Side-chain substitutions in a nanobody against a Photobacterium PRD domain-containing protein

The surface covered by this nanobody was a mostly helical patch on a PRD domain-containing protein from Photobacterium, with adjoining loops and a mix of charged, polar and hydrophobic side chains.

The target sequence, possibly a single domain of the protein: MKERLTLLQQTKVISHEASQATETAIGLIIQQLAISQDNDQFQMAMTHFARAYDRIKNGIPVAEGLDQDILDEIMKDNTYEFVLKLNQAITDKVGLFDVPVAENSFFISNLFSLCQACPTKEEAC

The starting nanobody: EVQLLESGGGLVQPGGSLRLSCAASGFTGGVIVDYWVRQAPGKGPEWVSTINGKNGNKHYADSVKGRFTISRDNSKNTLYLQMNSLRAEDTAVYYCAKLVERQHEVPFEYRGQGTLVTVSS

The two are predicted to dock like this:
Amino acid sequence: MKERLTLLQQTKVISHEASQATETAIGLIIQQLAISQDNDQFQMAMTHFARAYDRIKNGIPVAEGLDQDILDEIMKDNTYEFVLKLNQAITDKVGLFDVPVAENSFFISNLFSLCQACPTKEEAC
Amino acid sequence: EVQLLESGGGLVQPGGSLRLSCAASGFTGGVIVDYWVRQAPGKGPEWVSTINGKNGNKHYADSVKGRFTISRDNSKNTLYLQMNSLRAEDTAVYYCAKLVERQHEVPFEYRGQGTLVTVSS
Repeated sequence: MKERLTLLQQTKVISHEASQATETAIGLIIQQLAISQDNDQFQMAMTHFARAYDRIKNGIPVAEGLDQDILDEIMKDNTYEFVLKLNQAITDKVGLFDVPVAENSFFISNLFSLCQACPTKEEAC
Repeated sequence: EVQLLESGGGLVQPGGSLRLSCAASGFTGGVIVDYWVRQAPGKGPEWVSTINGKNGNKHYADSVKGRFTISRDNSKNTLYLQMNSLRAEDTAVYYCAKLVERQHEVPFEYRGQGTLVTVSS
């Protein structure tokens, strides 16, 4: 994952600040989830985080969030409370204090999907 | 339907040159980066070269700097890799890939089937 962030930063797909924030987010996630940084889904979720970070900091967040029916299903799942707590820890740590609802819905969805792709915490997370 | 088709691979002597092409079809926009990845026998994938689809900023692996050149022809929707001063260690299957971001959803990475480059005396 670090090599991908370096390439994206050097080609100016993401800012330096977004790259640093994403490295921080990775650190928090791998403390909680036994997921490889070489995992394609993980790399795409972190690429999304880096791009969203720049949008939020530049004041151009997405206008529409995740489909409400999909978000409602996530909110009913047993892992939702863990995902919400992890997302809050990440956004606090990287200085995203007022994340627009639409952007936050994708952060939650991405973390939820990583949890579903990862073995249970008791087994590998 | 999205497709990436690599061509231009083959057998070449050390010090020779090849030009790889990657023809793209079915993309409706949202490409944020194009790149070439190679995989040598018994090794993991290696990013060889990268180009930002919008601003044209480029990156090269240290192993290929000064020998390889990435370029893009937007009118033909085709990505190129010019490979000069080829060495035996450049022998690999070369894939083109595109990172796509639609409507700010999770990005998706498309990869072609690959083209074999063999550098042998």

All structures and effects on binding described here were computed, not measured. Residues are numbered sequentially along each chain, without an antibody numbering scheme. Each mutant was made from, and compared with, the current lead, meaning the best design up to that point.

L99E, in CDR3 of the starting nanobody, greatly reduced predicted binding. Leu99 had rested against the target's Met44, a pairing of nonpolar side chains. The mutant could not be placed reliably on the target, so its contacts were unknown, but a likely cost was taking water away from a carboxylate beside a methionine that could offer it little in return.

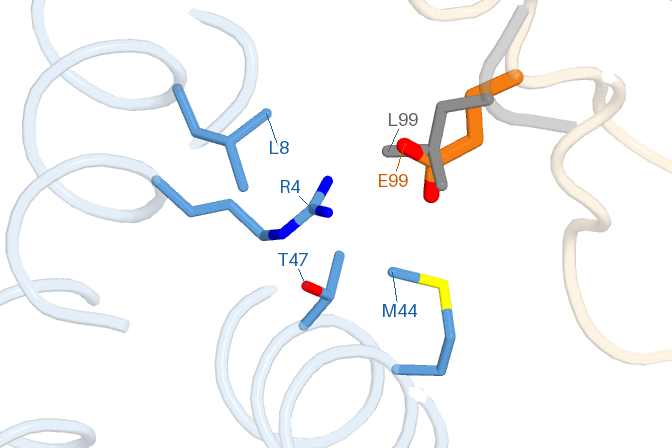
L99E overlaid on the earlier design's pose, with the old side chain in gray, the new one in orange, and target residues Arg4, Leu8, Met44 and Thr47 in blue. These views use one predicted model apiece and draw its polar contacts as dashes; the text goes by what most predictions agree on, which may be fewer bonds.

With P107Y, also in CDR3, computed binding went down sharply. The proline had nestled against Met44, Thr47 and His48 of the target, and no dependable binding geometry emerged for the tyrosine. Proline is compact and restricts its own backbone, so a large aromatic replacement may have both crowded the site and loosened the loop.

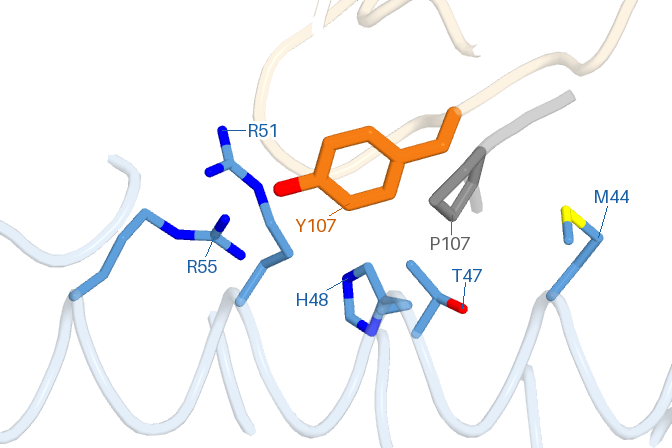
P107Y superimposed on the earlier pose, beside target residues Met44, Thr47, His48, Arg51 and Arg55.

The CDR1 substitution I32R was predicted to be severely damaging. Ile32 had lain against the target's Arg51, whose side chain offers a hydrocarbon stem as well as a charged tip. The mutant complex was too uncertain to interpret, although bringing another positive charge up to Arg51 would plausibly have traded packing for repulsion.

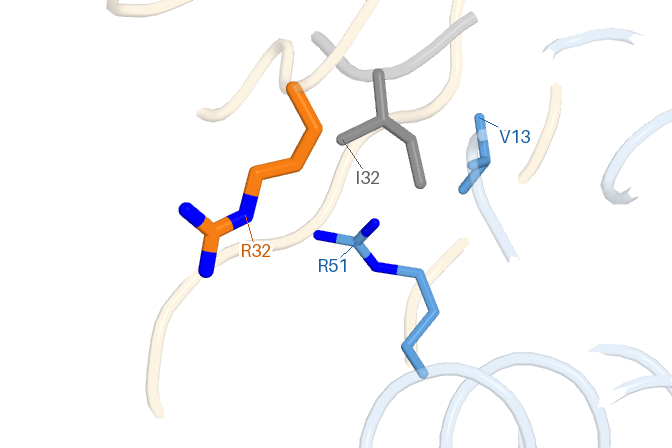
I32R with target residues Val13 and Arg51.

Predicted affinity decreased with H59Y in CDR2. His59 had touched the target's Leu7 and Gln10 and hydrogen bonded to the latter, whereas Tyr59 leaned on Thr11 instead. Elsewhere, the nanobody's Trp47 lost contact with Glu3 and Arg4, and its Asn57 with Thr11. In exchange, its Ile32 reached the target's Val13, and its His104 met Glu64 and hydrogen bonded to that residue's backbone. These gains apparently did not make up for what the larger ring disturbed.

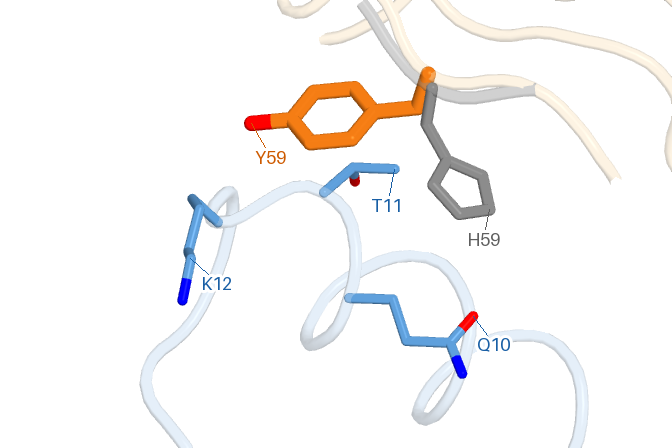
H59Y near target residues Gln10, Thr11 and Lys12, with the previous binder overlaid on the new pose.

Y35E, in CDR1, lowered predicted affinity by a wide margin. Tyr35 had only grazed the target's Arg4, and the mutant gave no trustworthy pose, so the contacts did not explain the loss. A glutamate near an arginine can look attractive, but the tyrosine ring may have been supporting the nanobody's own binding surface.

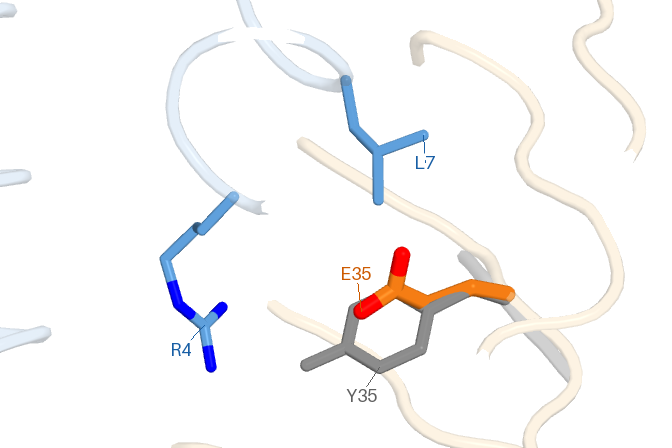
Y35E placed on the earlier pose, with target residues Arg4 and Leu7.

For E109G in CDR3, predicted binding was strongly reduced. Glu109 had formed a salt bridge with the target's Arg4. Glycine has no side chain to continue that pairing and also makes the backbone more flexible, either of which could account for the failure to find a reliable bound arrangement.

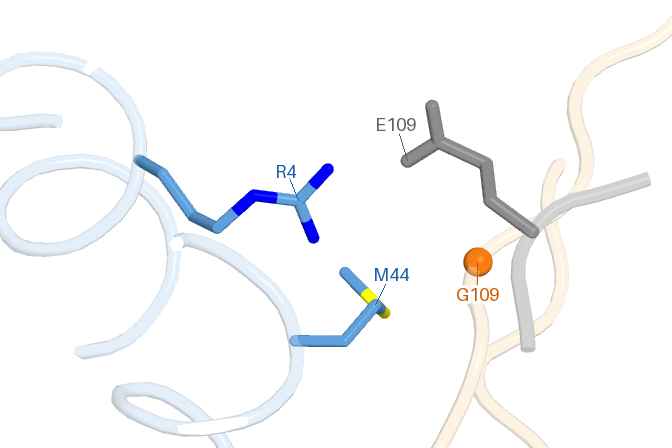
E109G alongside target residues Arg4 and Met44.

Computed binding went down steeply with L99H. Where leucine had contacted the target's Met44, the histidine mutant could not be positioned with confidence. Histidine is usually neutral, so negative charge was probably not the whole problem at this position. A flat, polar ring may simply have been a poor stand-in for a branched hydrocarbon.

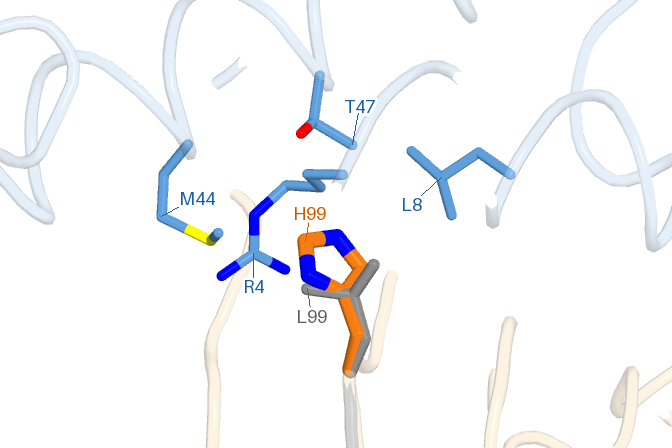
L99H overlaid on the earlier pose, among target residues Arg4, Leu8, Met44 and Thr47.

E109T was predicted to be highly damaging. It removed the carboxylate that had paired with the target's Arg4 and left the binding mode unresolved. Since threonine lacks glycine's unusual flexibility, the results at this position together pointed to the lost charge and reach of glutamate as the shared cause.

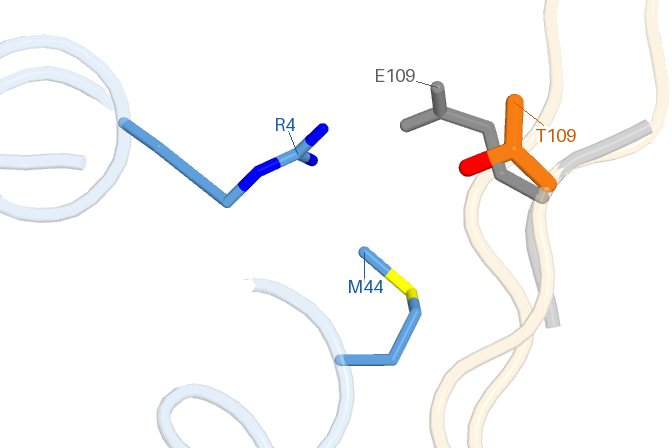
E109T superimposed on the earlier pose, with target residues Arg4 and Met44.

K58T, in CDR2, improved predicted binding, and this mutant became the current lead. Lys58 had made only glancing contact with the target's Thr11, and Thr58 just brushed Gln10 and Thr11, a difference too small to explain the gain. A short, beta-branched residue may have steadied the strand between the nanobody's Asn57 and His59, or shedding a positive charge may have suited a site bearing several arginines.

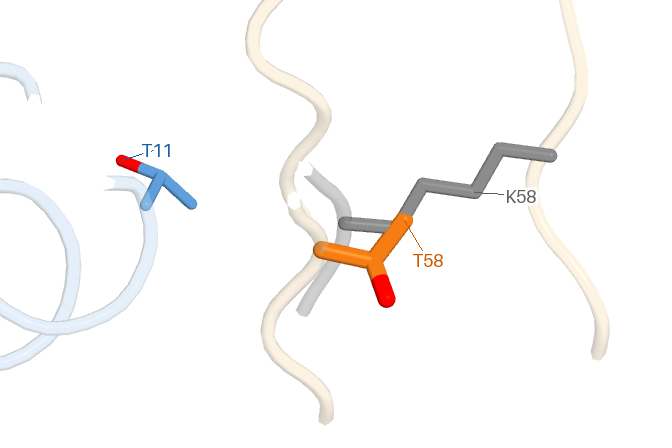
K58T next to target residue Thr11.

On the lead carrying Thr58, I32V caused a large decrease in predicted affinity. In this background Ile32 had contacted both Val13 and Arg51 of the target, while Val32 retained only Val13. Valine is similarly hydrophobic but one carbon smaller, which suggested that reaching Arg51 mattered a good deal.

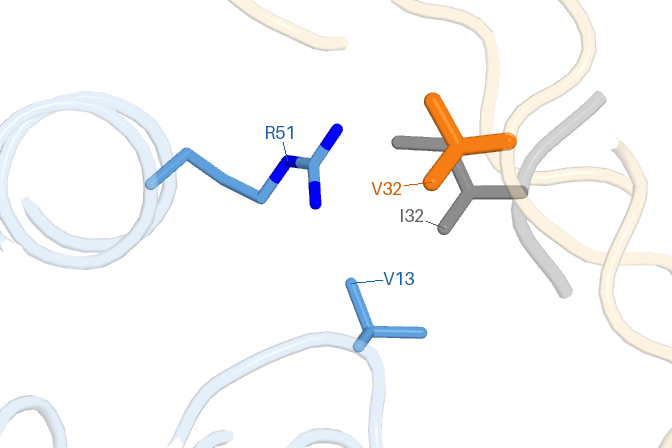
I32V with Val13 and Arg51 of the target.

I32L was predicted to be advantageous, and it joined Thr58 in the current lead. Leu32 touched the same target residues as isoleucine had, Val13 and Arg51, so no new partner accounted for the improvement. Leucine branches one carbon farther from the backbone and may have fitted between them more comfortably. Set beside the valine and arginine mutants, this implied a preference for a nonpolar side chain of sufficient length.

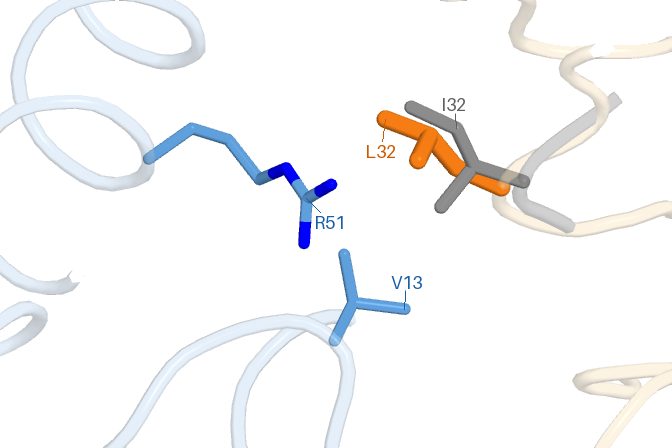
I32L beside target residues Val13 and Arg51.

Predicted binding was much reduced by P107N. In the current lead, Pro107 had sat against the target's Thr47 and His48, whereas the asparagine mutant yielded no credible placement. Asparagine is far smaller than tyrosine, so bulk alone was unlikely to explain both losses. Proline's nonpolar ring, or its hold on the CDR3 backbone, seemed the more probable requirement.

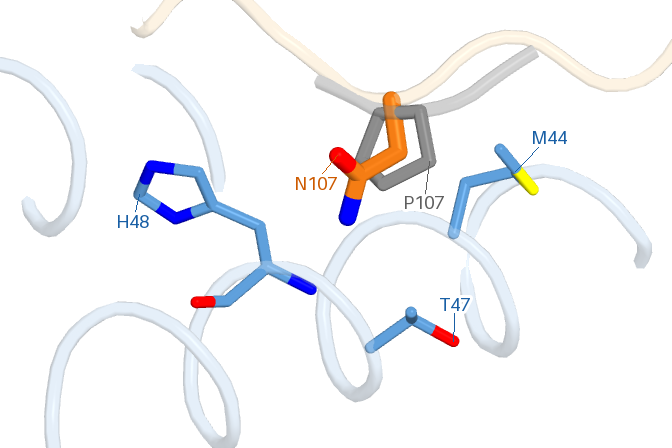
P107N with target residues Met44, Thr47 and His48.

Y35R sent computed binding far down. The light touch of Tyr35 on the target's Arg4 again offered little explanation, and the mutant's orientation was uncertain. Repulsion between arginines could have contributed, but both charge signs had now fared badly here, making loss of the neutral aromatic ring the simpler inference.

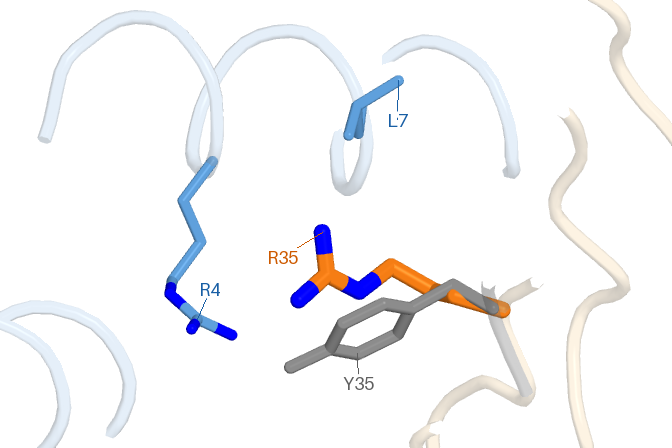
Y35R near target residues Arg4 and Leu7.

With E109Y, predicted affinity decreased greatly. The salt bridge to the target's Arg4 was no longer possible, and no well-defined complex was obtained. Tyrosine is long and can stack against arginine, yet it too fell far short of glutamate, strengthening the case that negative charge was what this position supplied.

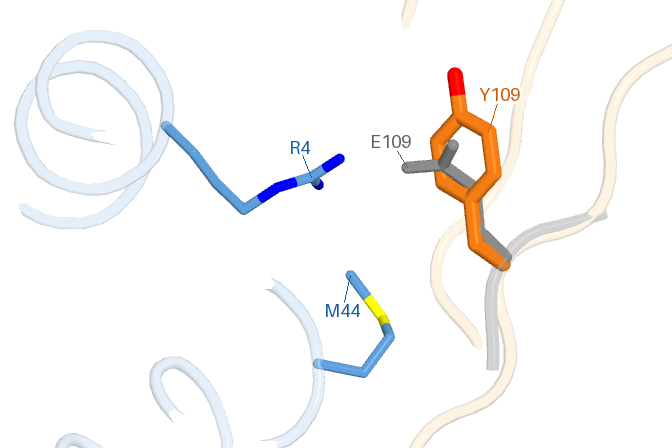
E109Y placed on the earlier pose, beside target residues Arg4 and Met44.

L99Y was predicted to be very damaging. The nanobody shifted on the target, with Tyr99 meeting Leu8 and Val13 in place of Met44. New contacts appeared between the nanobody's Val33, Tyr35 and Trp47 and the target's Val13, Thr11 and Gln10, respectively. Meanwhile, the nanobody's Leu32 parted from Val13, its Trp47 left Leu7, and its Asn52 lost a hydrogen bond to the Thr11 backbone. The bulky ring probably could not fit where leucine had, and was accommodated at the expense of the surrounding interface.

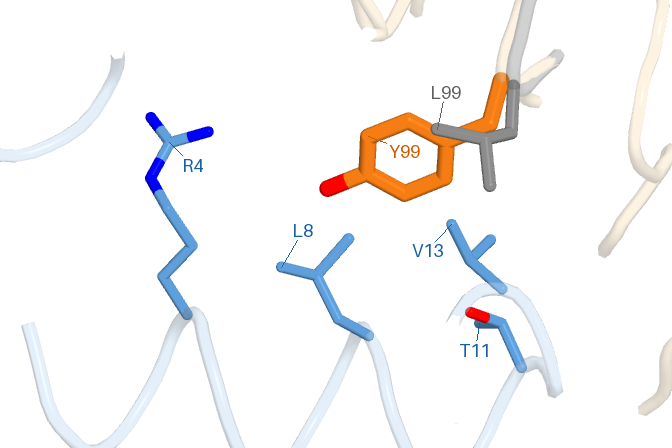
L99Y among target residues Arg4, Leu8, Thr11 and Val13, with the previous binder overlaid on the new pose.

Computed binding went up with E105Y in CDR3, which was kept in the current lead. Glu105 had merely skimmed the target's His48, whereas Tyr105 lay against Arg55 and Val62, both suitable partners for an aromatic ring. The nanobody's Glu101 gained a salt bridge to Arg55 while giving up its packing against Arg51, and its Glu109 picked up contact with Met44. Its His104 moved off Val62, its Val106 left Met44, and its framework Arg111 came near the like-charged Arg4 of the target. The new packing and ion pair presumably outweighed those costs.

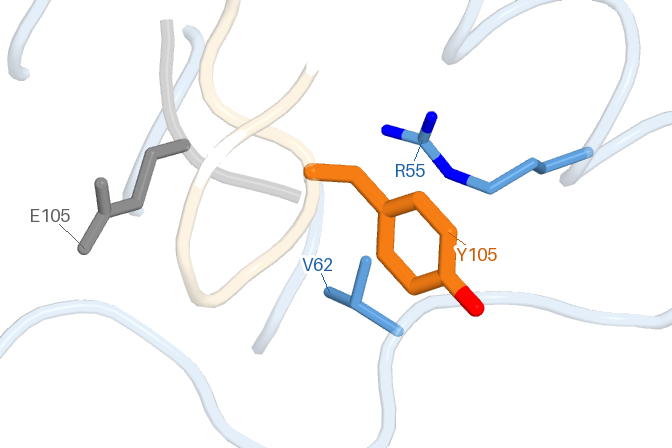
E105Y with target residues Arg55 and Val62.

The best design overall combined K58T, I32L and E105Y, and its predicted binding was greatly improved over the start, with a confidently modelled interface.

Its sequence: EVQLLESGGGLVQPGGSLRLSCAASGFTGGVLVDYWVRQAPGKGPEWVSTINGKNGNTHYADSVKGRFTISRDNSKNTLYLQMNSLRAEDTAVYYCAKLVERQHYVPFEYRGQGTLVTVSS

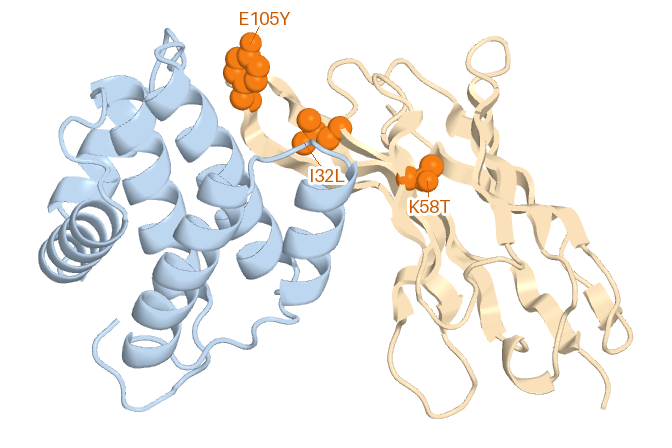
The whole final complex, with the target in pale blue, the nanobody in pale orange and the side chains that differ from the start as orange spheres.

For this target, the predictions favored closely fitted nonpolar side chains on the binder: leucine at 32 spanning the target's Val13 and Arg51, leucine at 99 against Met44, and proline at 107 against Thr47 and His48. They also favored glutamate at 109 for Arg4, tyrosine at 105 for Arg55 and Val62, histidine over tyrosine at 59 beside Leu7 and Gln10, and threonine over lysine at 58. The binder's Glu101 paired with Arg51 and Arg55, its Trp47 covered Glu3, Arg4 and Leu7, and its Asn52 and Asn55 hydrogen bonded to the Thr11 backbone, though none of these was varied. The changes to avoid, by the same predictions, were shortening or adding positive charge at 32, putting polar or aromatic residues at 99, replacing Pro107, removing the acid at 109, and swapping Tyr35 for a charged residue, however little it appeared to touch the target.